Scientist: This site on a phage Holliday junction resolvase mixes exposed backbone and hydrophobic side chains with charges of both signs. How can a nanobody cover the greasy parts while satisfying the polar groups beside them?

The target sequence is: MKKRIEIFYLENDKNLGNPKGSSRPRFSGGGHTYMPAPYVKHKKFVAEQLPDLMIDKPIRLTIEFYFKPSKSWPKHKKESHIGQPHSIKPDIDNLLKTILDAGNNKLWTDDVLISEIRTFKKWDSVARTVLIIEELNNDEQDV

The starting nanobody is: EVQLVESGGGVVQPGGSLRLSCVASRINFKLFQMAWYRQTPGNQRDWLATITKKGLTFYADSVKGRFTVSRDNAKNTVYLQMNSLRPEDTALYYCRDSLNDYWGQGTLVTVSS

Colleague: None of these binders has been made or assayed, so every structure and binding effect is a prediction. At the start, binder Trp47, Thr50 and Phe58 gather around target Phe8. Binder Gln33 and Lys53 hydrogen-bond to the backbone of target Glu6 and Leu50, respectively.

Scientist: Each variant mutates the binder and is compared with the incumbent, the best design so far. What does Gln33Leu/Phe58Asn do?

Colleague: Predicted affinity decreases sharply, and no reliable complex emerges. In CDR1, leucine cannot make glutamine's hydrogen bond. In CDR2, asparagine replaces a ring lying against target Phe8, Tyr9, Leu10, Phe45 and Gln49. Either loss could be responsible.

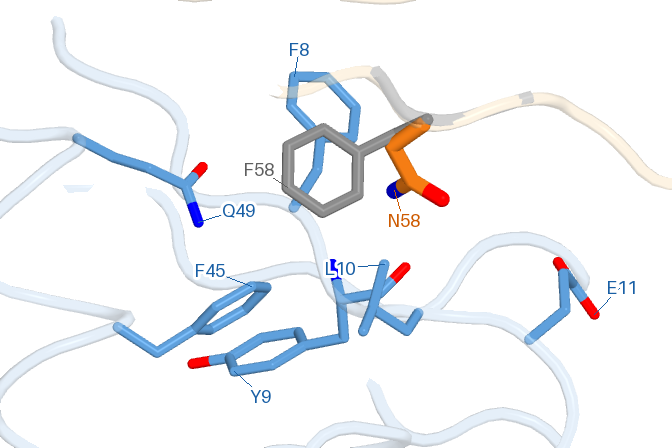
Phe58Asn, overlaid on the earlier pose near target Phe8, Tyr9, Leu10 and Phe45, with the old side chain gray, the new one orange and target residues blue. In every panel, a dashed line is a polar contact in that particular model; the discussion ignores those that don't recur across predictions.

Scientist: What about Thr50Ala, in CDR2?

Colleague: Predicted affinity is essentially unchanged, so threonine stays. Both residues touch target Phe8, suggesting that the hydroxyl is dispensable.

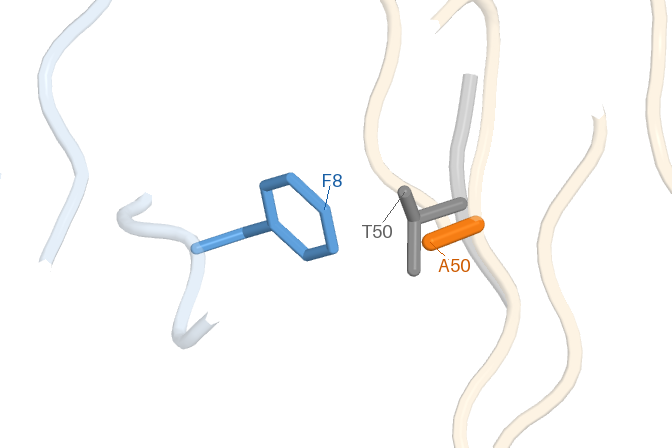
Thr50Ala beside target Phe8.

Scientist: And Arg96Lys/Ser98Lys, in CDR3?

Colleague: There is a large decrease in predicted affinity. Binder Arg96 already sits near the like charge of target Arg4, while Ser98 grazes target Arg4, Ile5 and Glu6. Extra bulk and positive charge may be unwelcome, but there is no dependable pose to inspect.

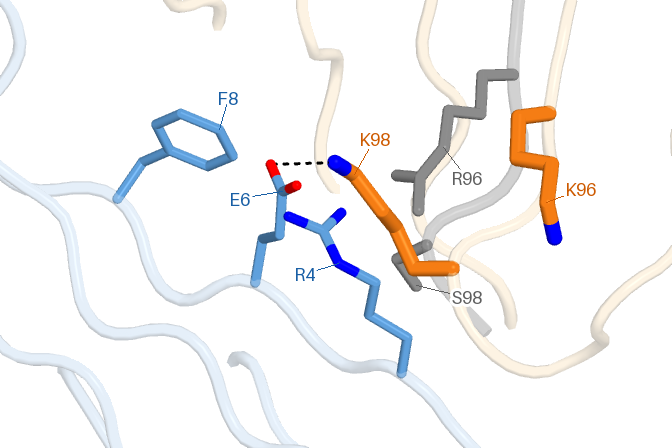
Arg96Lys/Ser98Lys with target Arg4, Glu6 and Phe8.

Scientist: How does Arg96Lys/Ser98Arg fare?

Colleague: Predicted affinity again decreases greatly, with the binder's placement uncertain. Another long cation replaces serine near target Arg4. Both variants share Arg96Lys, however, so position 98 cannot take the blame alone.

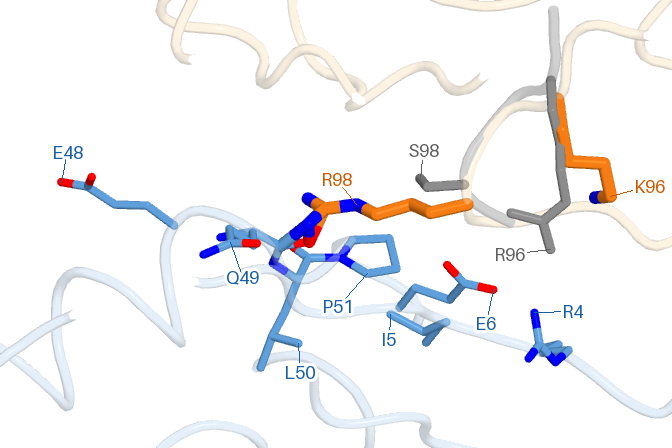
Arg96Lys/Ser98Arg with target Arg4, Ile5, Glu6 and Gln49.

Scientist: What happens with Thr57Tyr/Phe58Tyr, in CDR2?

Colleague: Predicted affinity decreases steeply. Binder Thr57 has no consistent target contact, whereas Phe58 occupies the hydrophobic patch. That makes position 58 the likelier cause, though the variant gives no trustworthy complex.

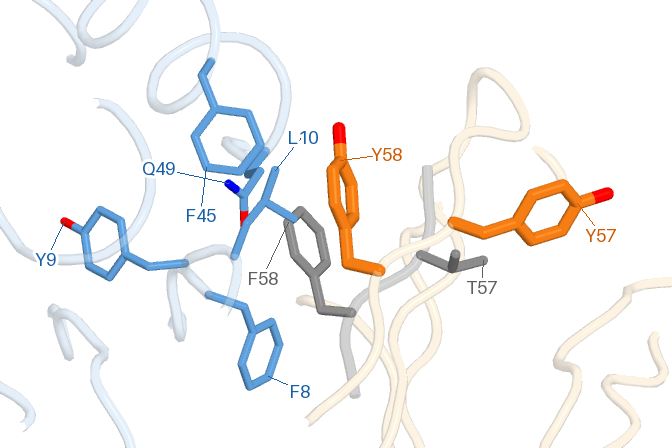
Thr57Tyr/Phe58Tyr with target Phe8, Tyr9, Leu10, Phe45 and Gln49.

Scientist: And Lys53Pro/Phe58Tyr?

Colleague: This also brings a large decrease in predicted affinity, without a settled pose. Proline cannot donate lysine's hydrogen bond to target Leu50 and may distort CDR2, but its effect is entangled with the tyrosine's.

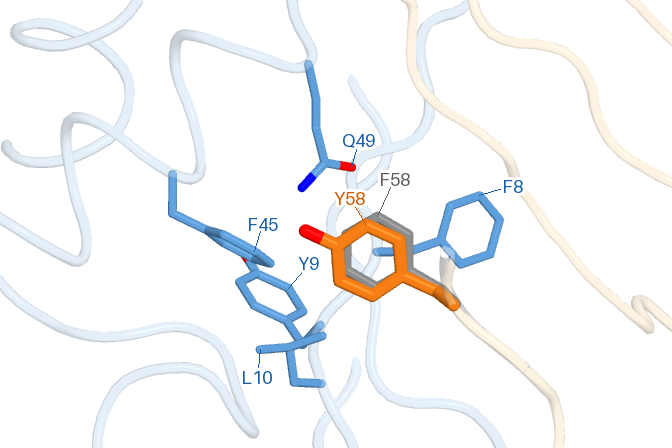
Phe58Tyr from Lys53Pro/Phe58Tyr, overlaid on the earlier pose near target Phe8, Leu10 and Phe45.

Scientist: What does Phe58Tyr do alone?

Colleague: Predicted affinity decreases sharply, so the starting design remains the incumbent. One added hydroxyl is enough to leave the complex unresolved, and could account for both tyrosine double mutants. Plausibly, the patch around target Phe8 and Phe45 offers it neither room nor a hydrogen-bond partner to repay the loss of water.

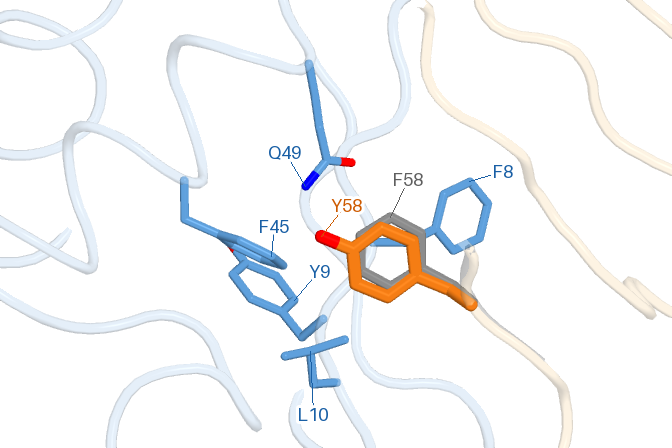
Phe58Tyr alone, overlaid on the earlier pose near target Phe8, Leu10 and Phe45.

Scientist: What about its neighbor, Tyr59Asn?

Colleague: Predicted affinity holds level, and the mutation is not kept. Neither side chain consistently reaches the target, which may explain the tolerance.

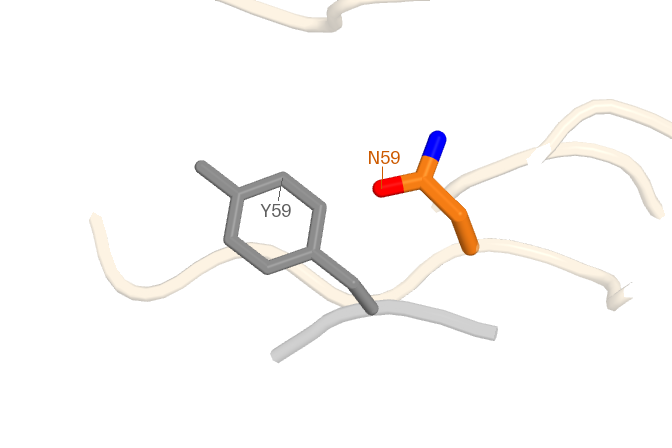
Tyr59Asn, with no target residue near enough to show.

Scientist: How about Phe32Ser/Asn100Asp, in CDR1 and CDR3?

Colleague: Predicted affinity increases, making this the incumbent. Binder Asn100 only brushes target Lys3, whereas the similarly sized but negative Asp100 forms a salt bridge with it. Position 32 has no stable contact before or after, and binder framework Tyr37 loses its hydrogen bond to target Glu6. The salt bridge is the likely benefit, but the two mutations are not separated.

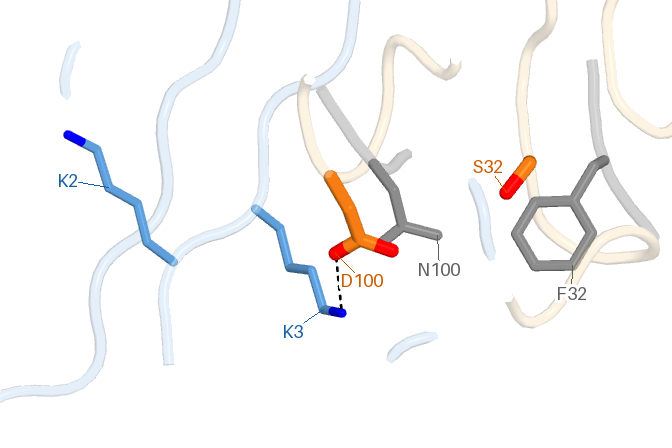
Phe32Ser/Asn100Asp with target Lys2 and Lys3.

Scientist: On that background, what does Thr52Asn/Ser98Lys do?

Colleague: It decreases predicted affinity. Binder position 52 skims target Gln49 either way, while Lys98 turns serine's marginal contact into packing and a salt bridge with target Glu6. Binder Lys54 gains contact with target Glu48, and binder Phe58 loses target Tyr9. These contacts do not clearly explain the decrease; a new salt bridge guarantees no net gain.

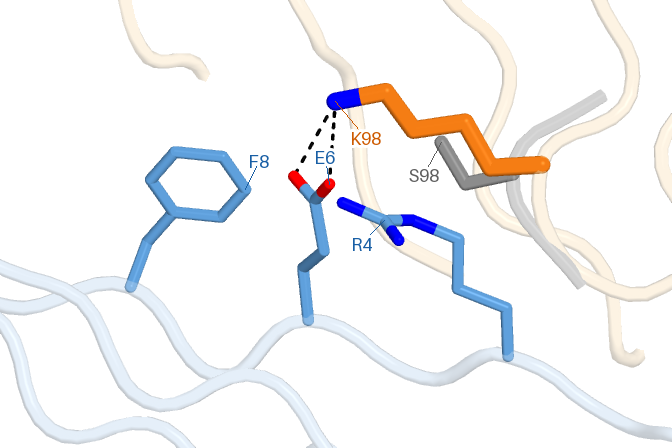
Ser98Lys with target Arg4, Glu6 and Phe8.

Scientist: And Arg96Gly?

Colleague: Predicted affinity decreases. Glycine removes the like charge near target Arg4 but makes no lasting contact itself. Perhaps arginine supports the shape of CDR3, and glycine's flexibility costs more than the relieved repulsion returns.

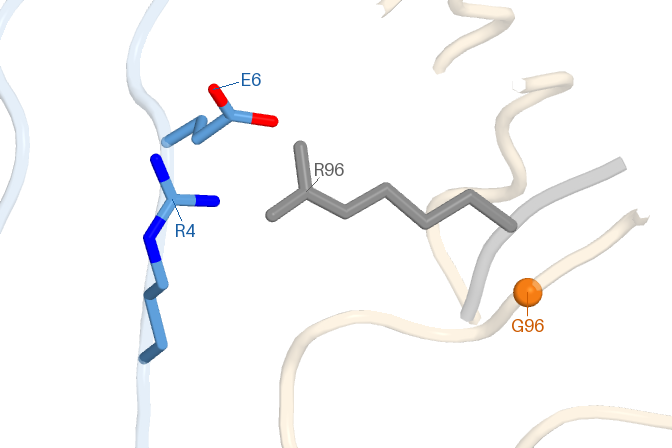
Arg96Gly with target Arg4 and Glu6.

Scientist: What follows from Asp100Arg?

Colleague: A decrease in predicted affinity, so aspartate stays. Reversing the charge removes the salt bridge to target Lys3, and arginine finds no regular partner. This supports a role for the acid, without showing what Phe32Ser contributes.

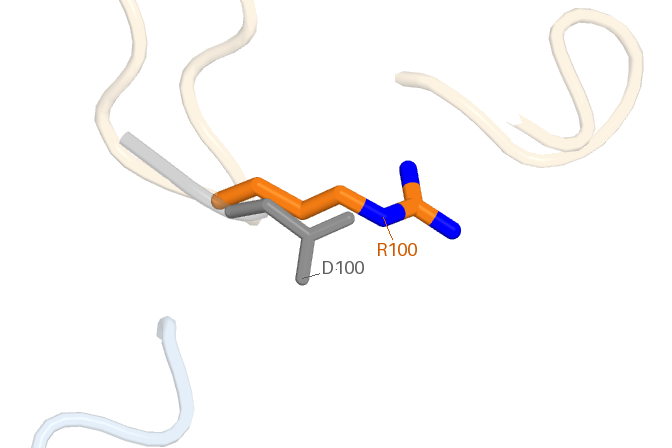
Asp100Arg, with the old binder overlaid on the new pose and no target residue near enough to show.

Scientist: What about Thr52Tyr, in CDR2?

Colleague: Predicted affinity stays about the same, and the incumbent stands. Where threonine hardly reaches target Gln49, tyrosine rests against target Phe8 and Gln49 and hydrogen-bonds to Gln49 and the Glu6 backbone. Binder Gln33 also gains a bond to the backbone of target Gln49. The cost of stripping water from these polar groups may offset the added contacts.

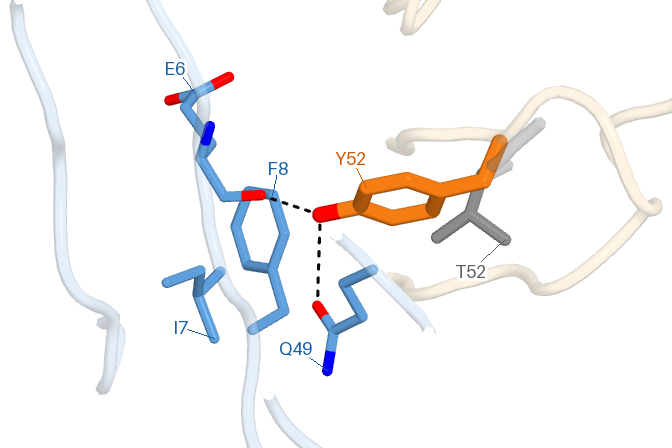
Thr52Tyr with target Glu6, Ile7, Phe8 and Gln49.

Scientist: How does Ser98Asn fare?

Colleague: It increases predicted affinity and joins the incumbent. Serine's glancing contacts with target Arg4 and Glu6 give way to a hydrogen bond with Glu6. A neutral amide may suit this spot because it reaches the acid without bringing positive charge toward the arginine. That fits the lysine and arginine variants here, although each carries another mutation.

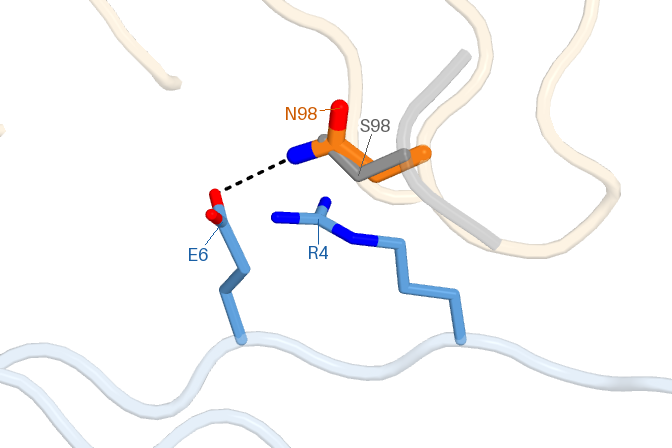
Ser98Asn with target Arg4 and Glu6.

Scientist: And Leu99Tyr, next along CDR3?

Colleague: There is no clear change in predicted affinity, so leucine remains. Binder Leu99 lies against target Lys3 and shares a backbone hydrogen bond with target Arg4. Tyrosine instead contacts target Ile5, Gln49 and Pro51, bonding to the Gln49 backbone. Target Glu6 trades contacts with binder Gln33 and Asn98 for ones with Tyr37 and Arg96, and binder Phe58 reaches target Leu10. The exchanges appear to balance.

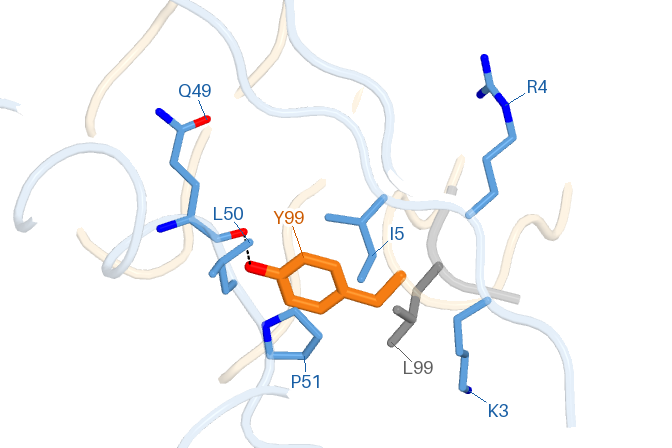
Leu99Tyr with target Lys3, Arg4, Ile5, Gln49 and Pro51.

Scientist: What does Phe58Met do?

Colleague: It leaves predicted affinity about level and is not adopted. In this incumbent, Phe58 contacts only target Phe8, while methionine also reaches target Tyr9, Leu10, Phe45 and Gln49. Binder Gln33 shifts its packing from target Glu6 to Gln49 and hydrogen-bonds there. Binder Tyr37 replaces Asn98 in bonding to target Glu6, and binder Lys64 loses its salt bridge to target Glu11. Position 58 seems to need a nonpolar fit more than an aromatic ring.

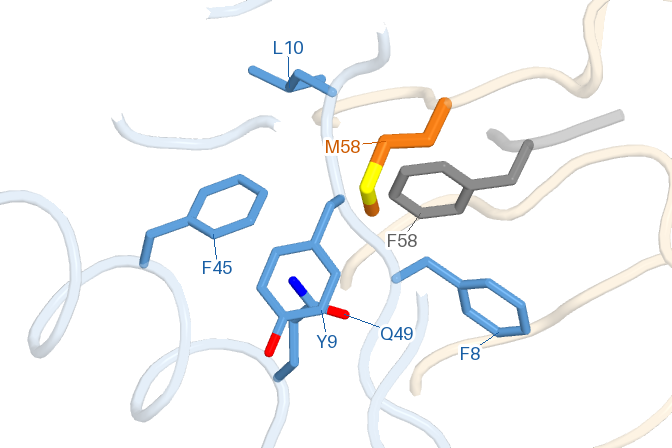
Phe58Met with target Phe8, Tyr9, Leu10, Phe45 and Gln49.

Scientist: What about Lys53His, in CDR2?

Colleague: Predicted affinity increases greatly, and this variant becomes the incumbent. Lysine sits near the like charge of target Lys106. Histidine, mostly neutral, nestles against target Gln49, Leu50 and Pro51 and makes the bond to the Leu50 backbone seen with lysine in the starting design. Better packing and less repulsion probably contribute, even though binder Lys54 now approaches target Lys106 and binder Asn98 loses its bond to target Glu6.

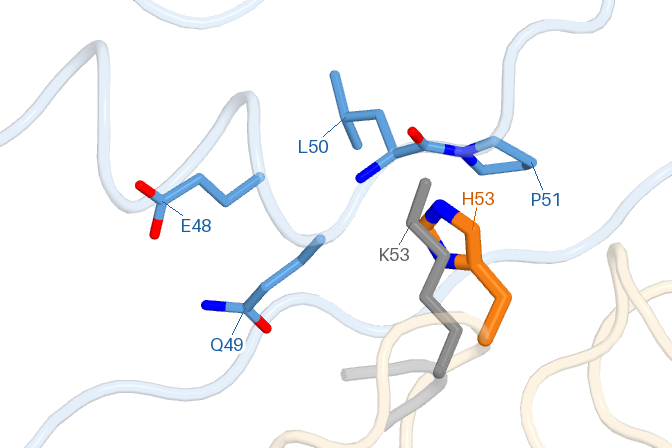
Lys53His with target Glu48, Gln49, Leu50 and Pro51.

Scientist: Which design is best overall?

Colleague: The one carrying Phe32Ser/Lys53His/Ser98Asn/Asn100Asp, with a confidently modelled interface and much higher predicted affinity than the start.

Its sequence is: EVQLVESGGGVVQPGGSLRLSCVASRINFKLSQMAWYRQTPGNQRDWLATITHKGLTFYADSVKGRFTVSRDNAKNTVYLQMNSLRPEDTALYYCRDNLDDYWGQGTLVTVSS

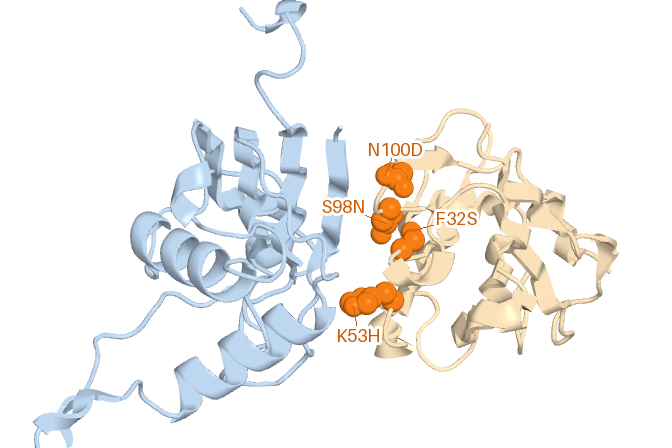
The final complex, with the target pale blue, the binder pale orange and side chains that differ from the start as orange spheres.

Scientist: So what does this target want from a binder?

Colleague: The predictions favor covering target Phe8 with binder Trp47, a small residue at 50, and phenylalanine or methionine at 58. They favor histidine at 53 against target Gln49 to Pro51, while binder Gln33 and the Leu99 backbone hydrogen-bond to the target strand. In CDR3, they prefer aspartate at 100 facing target Lys3, and asparagine at 98, although its hydrogen bond does not persist.

They argue against tyrosine at binder position 58, glycine at 96 and arginine at 100, and less certainly against long cations at 98. Extra contacts alone, as with tyrosine at 52, need not increase predicted affinity.